The target is a protein annotated as cytochrome b561 from Pseudomonadaceae, possibly a single domain of it.

Target sequence: MYRSHAHIAAENPQRLIKRLCNHWRHKFPVQLDEQGGAIELPLGNCNLRIAEGHVDAQLASADQEQLQRLQTVVADHLLRMAGDEPLSIDWQS

Starting binder, an antibody Fv: VH: QVQLQESGPGLVKPSQTLSLTCSFSGFELDDPDDGVGWIRQPSGKGLEWLAHINYKDKKIYNPSLKSRLTISKDTSKNQVSLKITSVTAADTAVYFCAHRFIPLMYIDYWGQGTLVTVSS VL: DIQMTQSTSSLSASVGDRVTITCRASQSISSFLNWYQQKPGKAVKLLIYYTSYLESGVPSRFSGSGSGTDYTLTISSLQQEDFATYFCQQGYKLPLTFGQGTKLEIK

The site combines helical residues (His23, Trp24, Glu65, Gln66, Arg69, Val73, Asp76, His77, Arg80) with loop residues (Lys27, Phe28, Pro42, Leu43, Asp63). Binder residues are always marked VH or VL, and unmarked residues belong to the target. Numbering is sequential along each chain. All structures and binding effects here are model predictions, and experiments might show otherwise.

## Design 1: VH Pro32

The VH p.Pro32Ile variant is compared with the starting design, and its predicted binding is far worse. VH Pro32 rests against Asp76, His77 and Arg80, whereas the variant cannot be placed reliably. Proline restricts the backbone, so it may help shape CDR-H1 as well as supply surface.

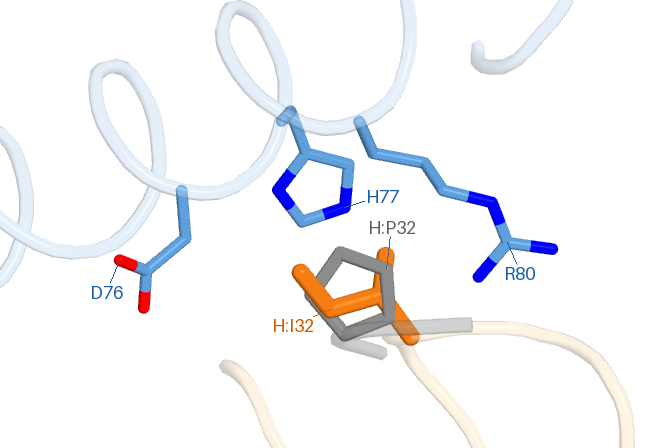
VH p.Pro32Ile beside Asp76, His77 and Arg80, with the old side chain gray, the new one orange and target residues blue. In every panel, a dashed line is a polar contact in that particular model; the description keeps to bonds found in a majority of the models.

## Design 2: VH Tyr55

VH p.Tyr55Arg appears to impair modelled binding relative to the starting design. The tyrosine only grazes Arg80, and the new arginine's position is uncertain. A positive charge next to Arg80 is a plausible source of repulsion.

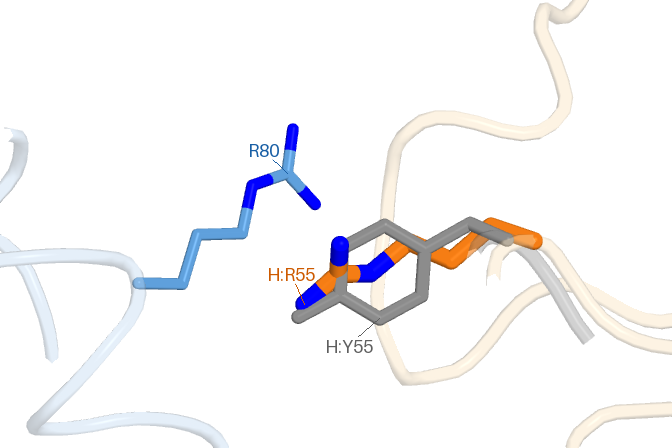
VH p.Tyr55Arg beside Arg80.

## Design 3: VH Pro103 and VL Phe32

VH p.Pro103Ile + VL p.Phe32Tyr is predicted to render the binder less potent at binding. Originally VH Pro103 lies against Val73, and VL Phe32 against Leu43, Gln66 and Arg69. No dependable pose emerges afterward, and the effects of the two changes cannot be separated.

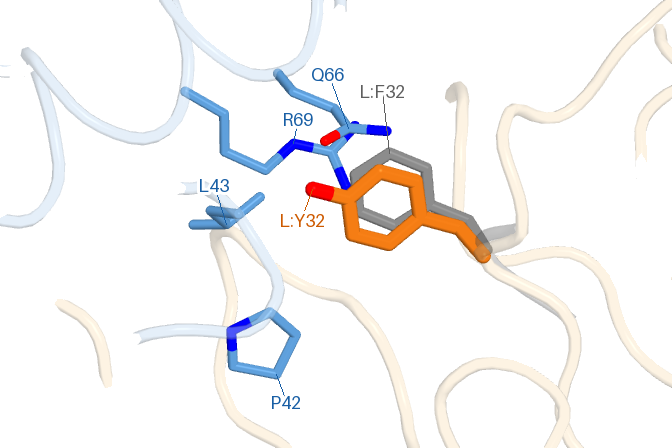
VL p.Phe32Tyr, laid onto the earlier pose, with Pro42, Leu43, Gln66 and Arg69.

## Design 4: VH Met105 and VL Ser30

VH p.Met105Val + VL p.Ser30Asn is a large loss for computed binding. VH Met105 leans on Arg69, while VL Ser30 hydrogen-bonds to Asp63 and, through its backbone, to Gln66. The new contacts are unresolved. Valine may lack methionine's reach, or asparagine may fit poorly in the serine's place.

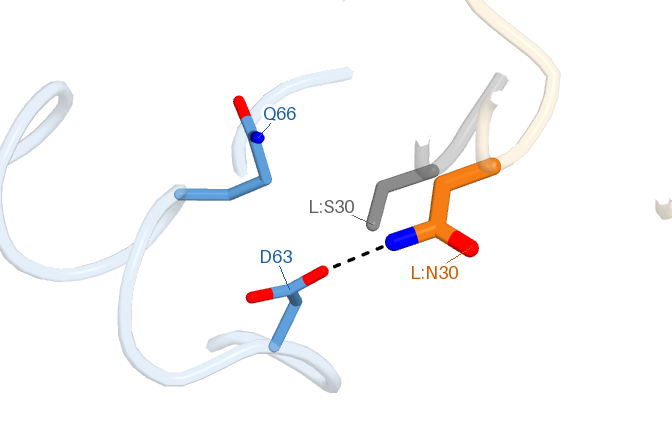
VL p.Ser30Asn near Asp63 and Gln66.

## Design 5: VH Asp34 and VL Phe32

Introducing VH p.Asp34Asn + VL p.Phe32Tyr decreases predicted affinity. The first change removes a charge with no lasting target contact, and the second adds a hydroxyl to the ring beside Leu43, Gln66 and Arg69. With the variant's placement unclear, contacts cannot explain the decline.

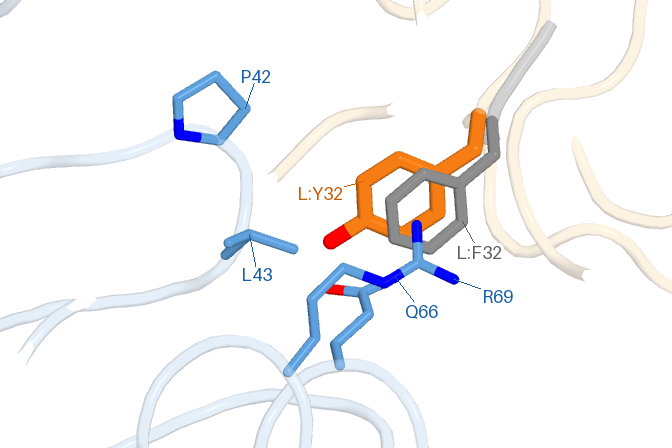
VL p.Phe32Tyr, superimposed on the earlier pose, among Pro42, Leu43, Gln66 and Arg69.

## Design 6: VL Tyr92

The VL p.Tyr92Gln variant is set against the starting design, and its modelled binding is far worse. The tyrosine lies against Glu65, and its backbone hydrogen-bonds to Arg69. Glutamine yields no trustworthy pose, suggesting that a flexible polar side chain cannot replace the broad aromatic ring.

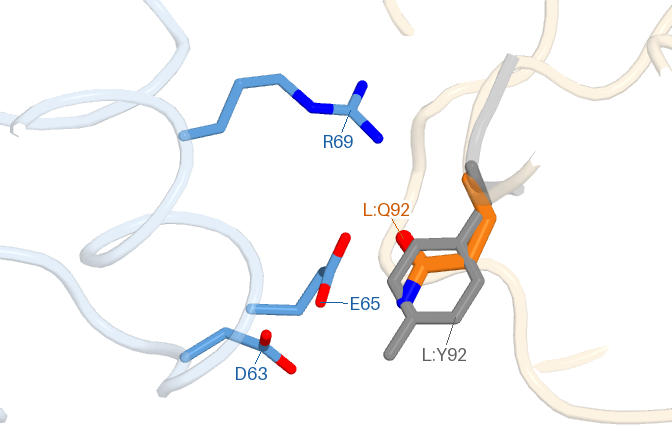
VL p.Tyr92Gln, laid onto the earlier pose, with Asp63, Glu65 and Arg69.

## Design 7: VH Asp30 and VH Pro32

VH p.Asp30Phe + VH p.Pro32Gln appears to impair predicted binding severely. VH Asp30 holds Arg80 through a salt bridge and a backbone hydrogen bond, beside the patch covered by VH Pro32. The new arrangement is uncertain. Phenylalanine cannot form a salt bridge and glutamine lacks proline's rigidity, so either change could contribute.

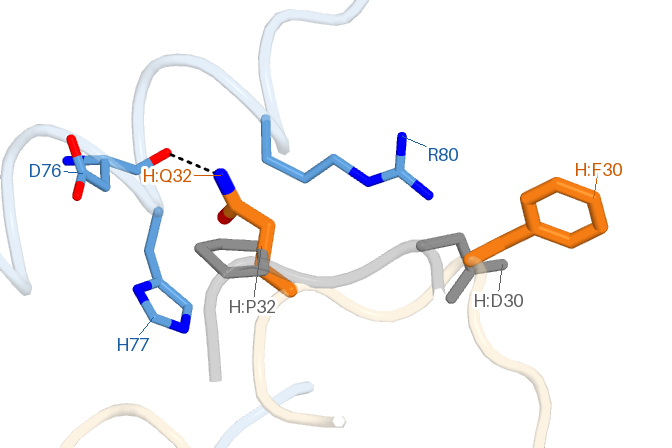
VH p.Asp30Phe + VH p.Pro32Gln beside Asp76, His77 and Arg80.

## Design 8: VH Asp33 and VL Tyr92

VH p.Asp33Lys + VL p.Tyr92Arg is expected to render the binder far less potent at binding. VH Asp33 hydrogen-bonds to His23, Trp24 and His77, a role that a long cationic lysine probably cannot fill. VL Arg92 replaces the ring against Glu65 and may repel Arg69. Neither explanation can be checked, as the complex is poorly defined.

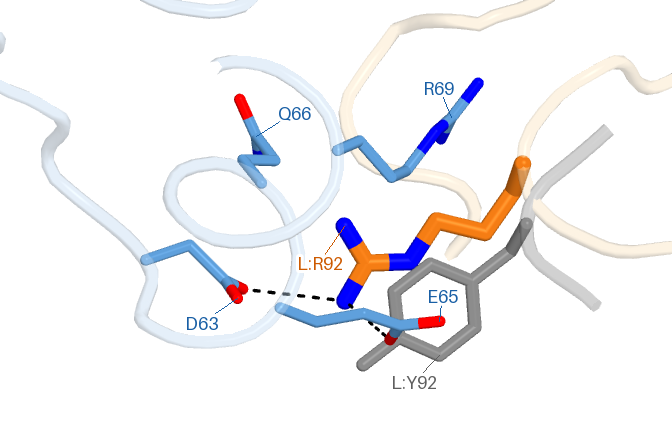
VL p.Tyr92Arg with Asp63, Glu65, Gln66 and Arg69.

## Design 9: VH Arg100

VH p.Arg100Leu is a gain for predicted binding. Neither side chain keeps steady contact with the target, so contacts do not explain the result. An indirect effect on the shape or charge of CDR-H3 is possible. The change is carried forward, and this becomes the best design so far.

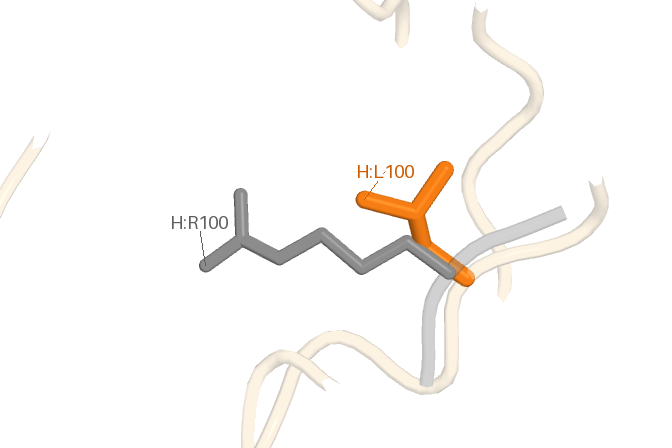
VH p.Arg100Leu, with no target residue close enough to draw.

## Design 10: VL Phe32

Introducing VL p.Phe32Tyr into the best design so far leaves its computed affinity about the same. The ring still meets Leu43, Gln66 and Arg69, and the tyrosine adds hydrogen bonds to Glu65 and Arg69. These may only repay the cost of stripping water from the polar groups. The change is not kept.

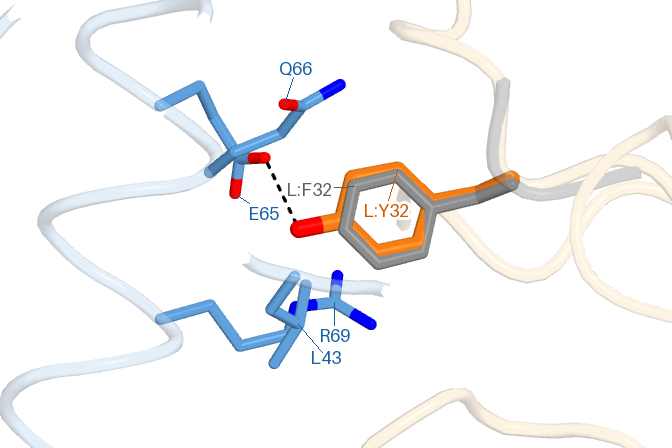
VL p.Phe32Tyr among Leu43, Glu65, Gln66 and Arg69.

## Design 11: VH Leu104

The VH p.Leu104Trp variant is weighed against the best design so far, and its predicted binding is far worse. Leucine fits against Pro42 and Leu43, whereas tryptophan meets Phe28 and Pro42. VL Tyr53 also loses Pro42, and VL Ser30 loses its backbone bond to Gln66. The bulky indole seems to disturb the neighbouring VL contacts.

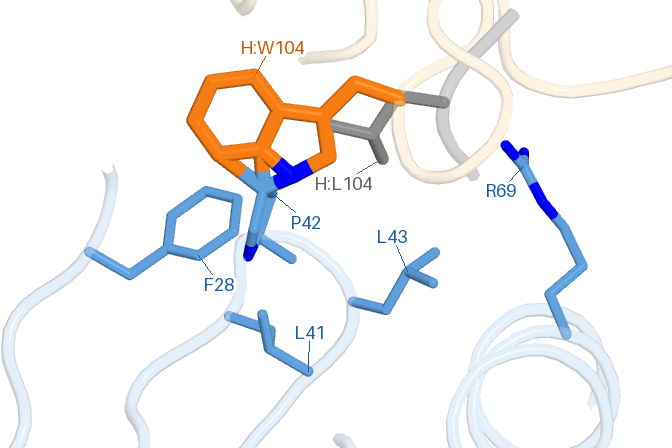
VH p.Leu104Trp with Phe28, Leu41, Pro42, Leu43 and Arg69.

## Design 12: VH Pro32 and VH Leu104

VH p.Pro32Glu + VH p.Leu104Met appears to impair modelled binding, and the binder docks differently. VH Glu32 forms a salt bridge with Lys18, replacing the proline's contacts with Asp76, His77 and Arg80. VH Met104 lies against Arg80 and Met81 instead of Pro42 and Leu43. Either change may disfavor the original arrangement.

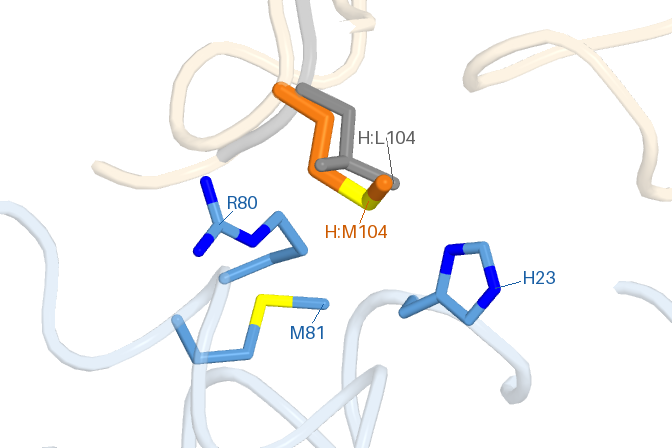
VH p.Leu104Met, with the old binder laid onto the new pose, near His23, Arg80 and Met81.

## Design 13: VL Ser31 and VL Tyr92

VL p.Ser31His + VL p.Tyr92Phe is predicted to render the binder more potent at binding. VL Ser31 has no persistent contact, while VL His31 just brushes Gln66. VL Phe92 retains the tyrosine's packing against Glu65 and backbone bond to Arg69, so these do not require the hydroxyl. Such small differences do not reveal which change helps. Both join VH Leu100 in the best design so far.

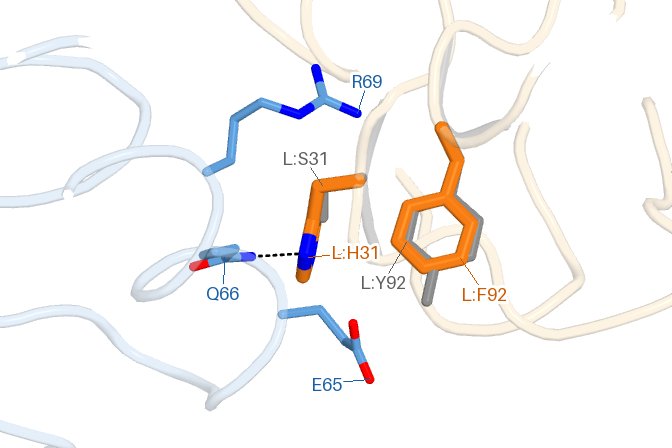
VL p.Ser31His + VL p.Tyr92Phe beside Glu65, Gln66 and Arg69.

## Design 14: VH Pro32 and VH Pro103

VH p.Pro32Ile + VH p.Pro103Ile is a loss for computed binding. VH Ile32 keeps the proline's partners. VH Ile103 retains Val73 and a backbone bond to Arg69, and also reaches Trp24, Phe28 and His77. However, VH Asp30 loses its backbone bond to Arg80. The wider hydrophobic contact may not compensate for altered loop geometry.

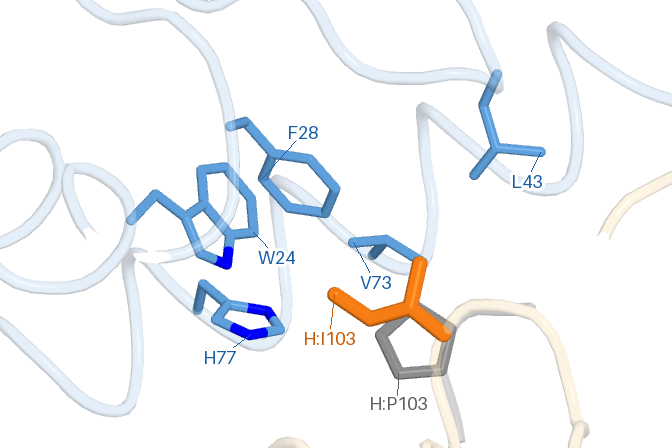
VH p.Pro103Ile among Trp24, Phe28, Leu43, Val73 and His77.

## Design 15: VH Pro32 and VL Phe32

Introducing VH p.Pro32Ile + VL p.Phe32Tyr greatly decreases predicted affinity. VH Ile32 keeps Asp76 and His77 but loses Arg80, and VL Tyr32 keeps Arg69 but loses Leu43. Backbone bonds from VL Ser30 to Gln66 and from VL Gly91 to Arg69 also disappear. The earlier single changes point toward the isoleucine, although their backgrounds differ from this one.

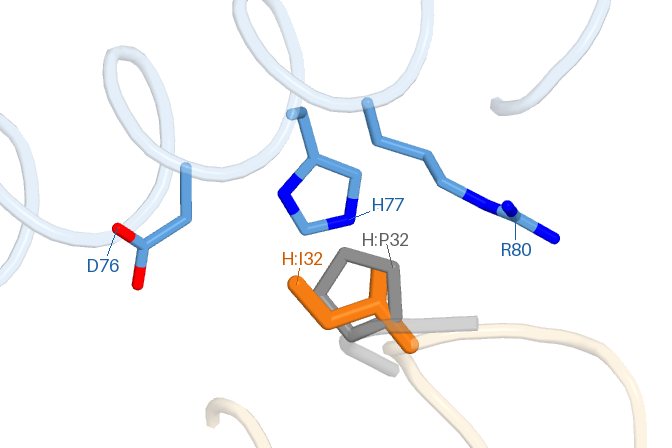
VH p.Pro32Ile with Asp76, His77 and Arg80.

## Design 16: VH Pro103 and VL Phe92

The VH p.Pro103Ile + VL p.Phe92Tyr variant is compared with the best design so far, and its modelled binding is far worse. VH Ile103 adds Trp24 and Phe28 to the proline's contacts. VL Tyr92 trades Glu65 for Gln66 and hydrogen-bonds to Asp63. Both keep their backbone bonds to Arg69, but the binder shifts: VH Tyr55 leaves Arg80, VH Leu104 leaves Leu43, and VL Ser30 loses its backbone bond to Gln66. These losses plausibly outweigh the local additions.

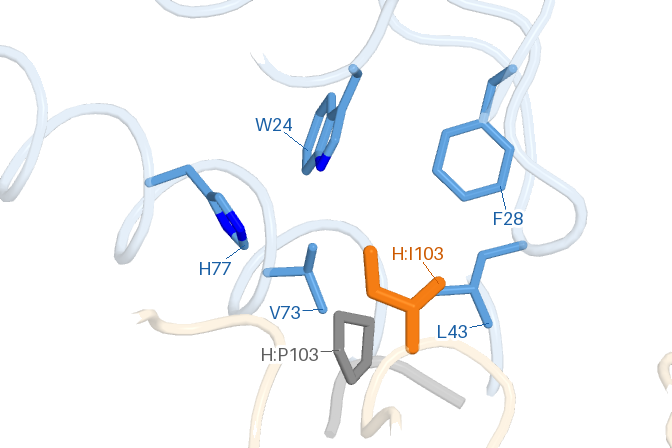
VH p.Pro103Ile beside Trp24, Phe28, Leu43, Val73 and His77.

## Design 17: VH Pro103 and VL Phe32

VH p.Pro103Ile + VL p.Phe32Tyr, now made in design 13, appears to impair predicted binding severely. Beforehand, VH Pro103 engages Val73 and Arg69, and VL Phe32 covers Leu43 and Arg69. Afterward no reliable pose is found. Because the tyrosine alone is about neutral in design 10, the proline's replacement is the likelier cause, though it is never tested alone.

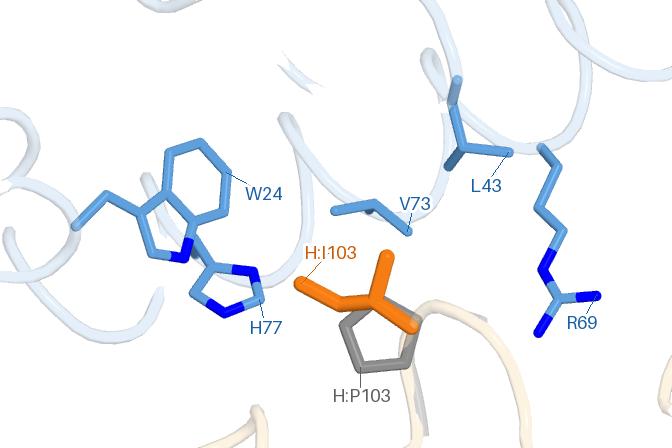
VH p.Pro103Ile with Trp24, Leu43, Arg69, Val73 and His77.

## What the target wants from a binder

The best design overall is design 13, which carries VH p.Arg100Leu + VL p.Ser31His + VL p.Tyr92Phe. It is predicted to bind far better than the starting design, and its interface is modelled with confidence.

Final sequence: VH: QVQLQESGPGLVKPSQTLSLTCSFSGFELDDPDDGVGWIRQPSGKGLEWLAHINYKDKKIYNPSLKSRLTISKDTSKNQVSLKITSVTAADTAVYFCAHLFIPLMYIDYWGQGTLVTVSS VL: DIQMTQSTSSLSASVGDRVTITCRASQSISHFLNWYQQKPGKAVKLLIYYTSYLESGVPSRFSGSGSGTDYTLTISSLQQEDFATYFCQQGFKLPLTFGQGTKLEIK

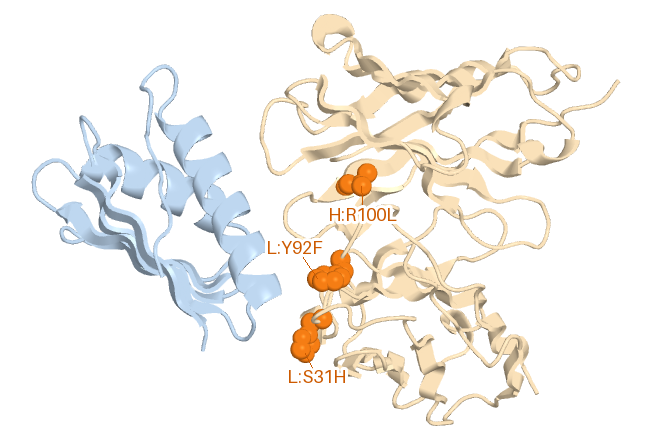
The whole final complex, with the target pale blue, the binder pale orange and the side chains that differ from the start as orange spheres.

The predictions favor a CDR-H1 that pairs acidic residues with a proline. VH Asp33 bonds to His23, Trp24 and His77, and VH Pro32 covers Asp76, His77 and Arg80. Arg80 also meets the ring of VH Tyr55 and the backbone of VH Asp30, whose starting salt bridge is absent from the final model.

In CDR-H3 they favor nonpolar side chains: VH Phe101 against Lys27 and Phe28, compact VH Pro103 on Val73, medium-sized VH Leu104 on Pro42 and Leu43, and VH Leu100 outside the direct contacts. Aromatic rings suit the VL side, where VL Phe32, VL Tyr50 and VL Tyr53 surround Pro42 and Leu43, and VL Phe92, favored together with VL His31, lies against Glu65. Backbone hydrogen bonds tie VH Pro103, VL Gly91 and VL Phe92 to Arg69, and VL Ser30 to Gln66.

The predictions argue against arginine at VH position 55, tryptophan at VH position 104 and loss of the ring at VL position 92. Every design that replaces VH Pro32 or VH Pro103 also fares worse, although most carry a second change. Extra contacts alone are a poor guide here, especially when they come at the expense of existing ones.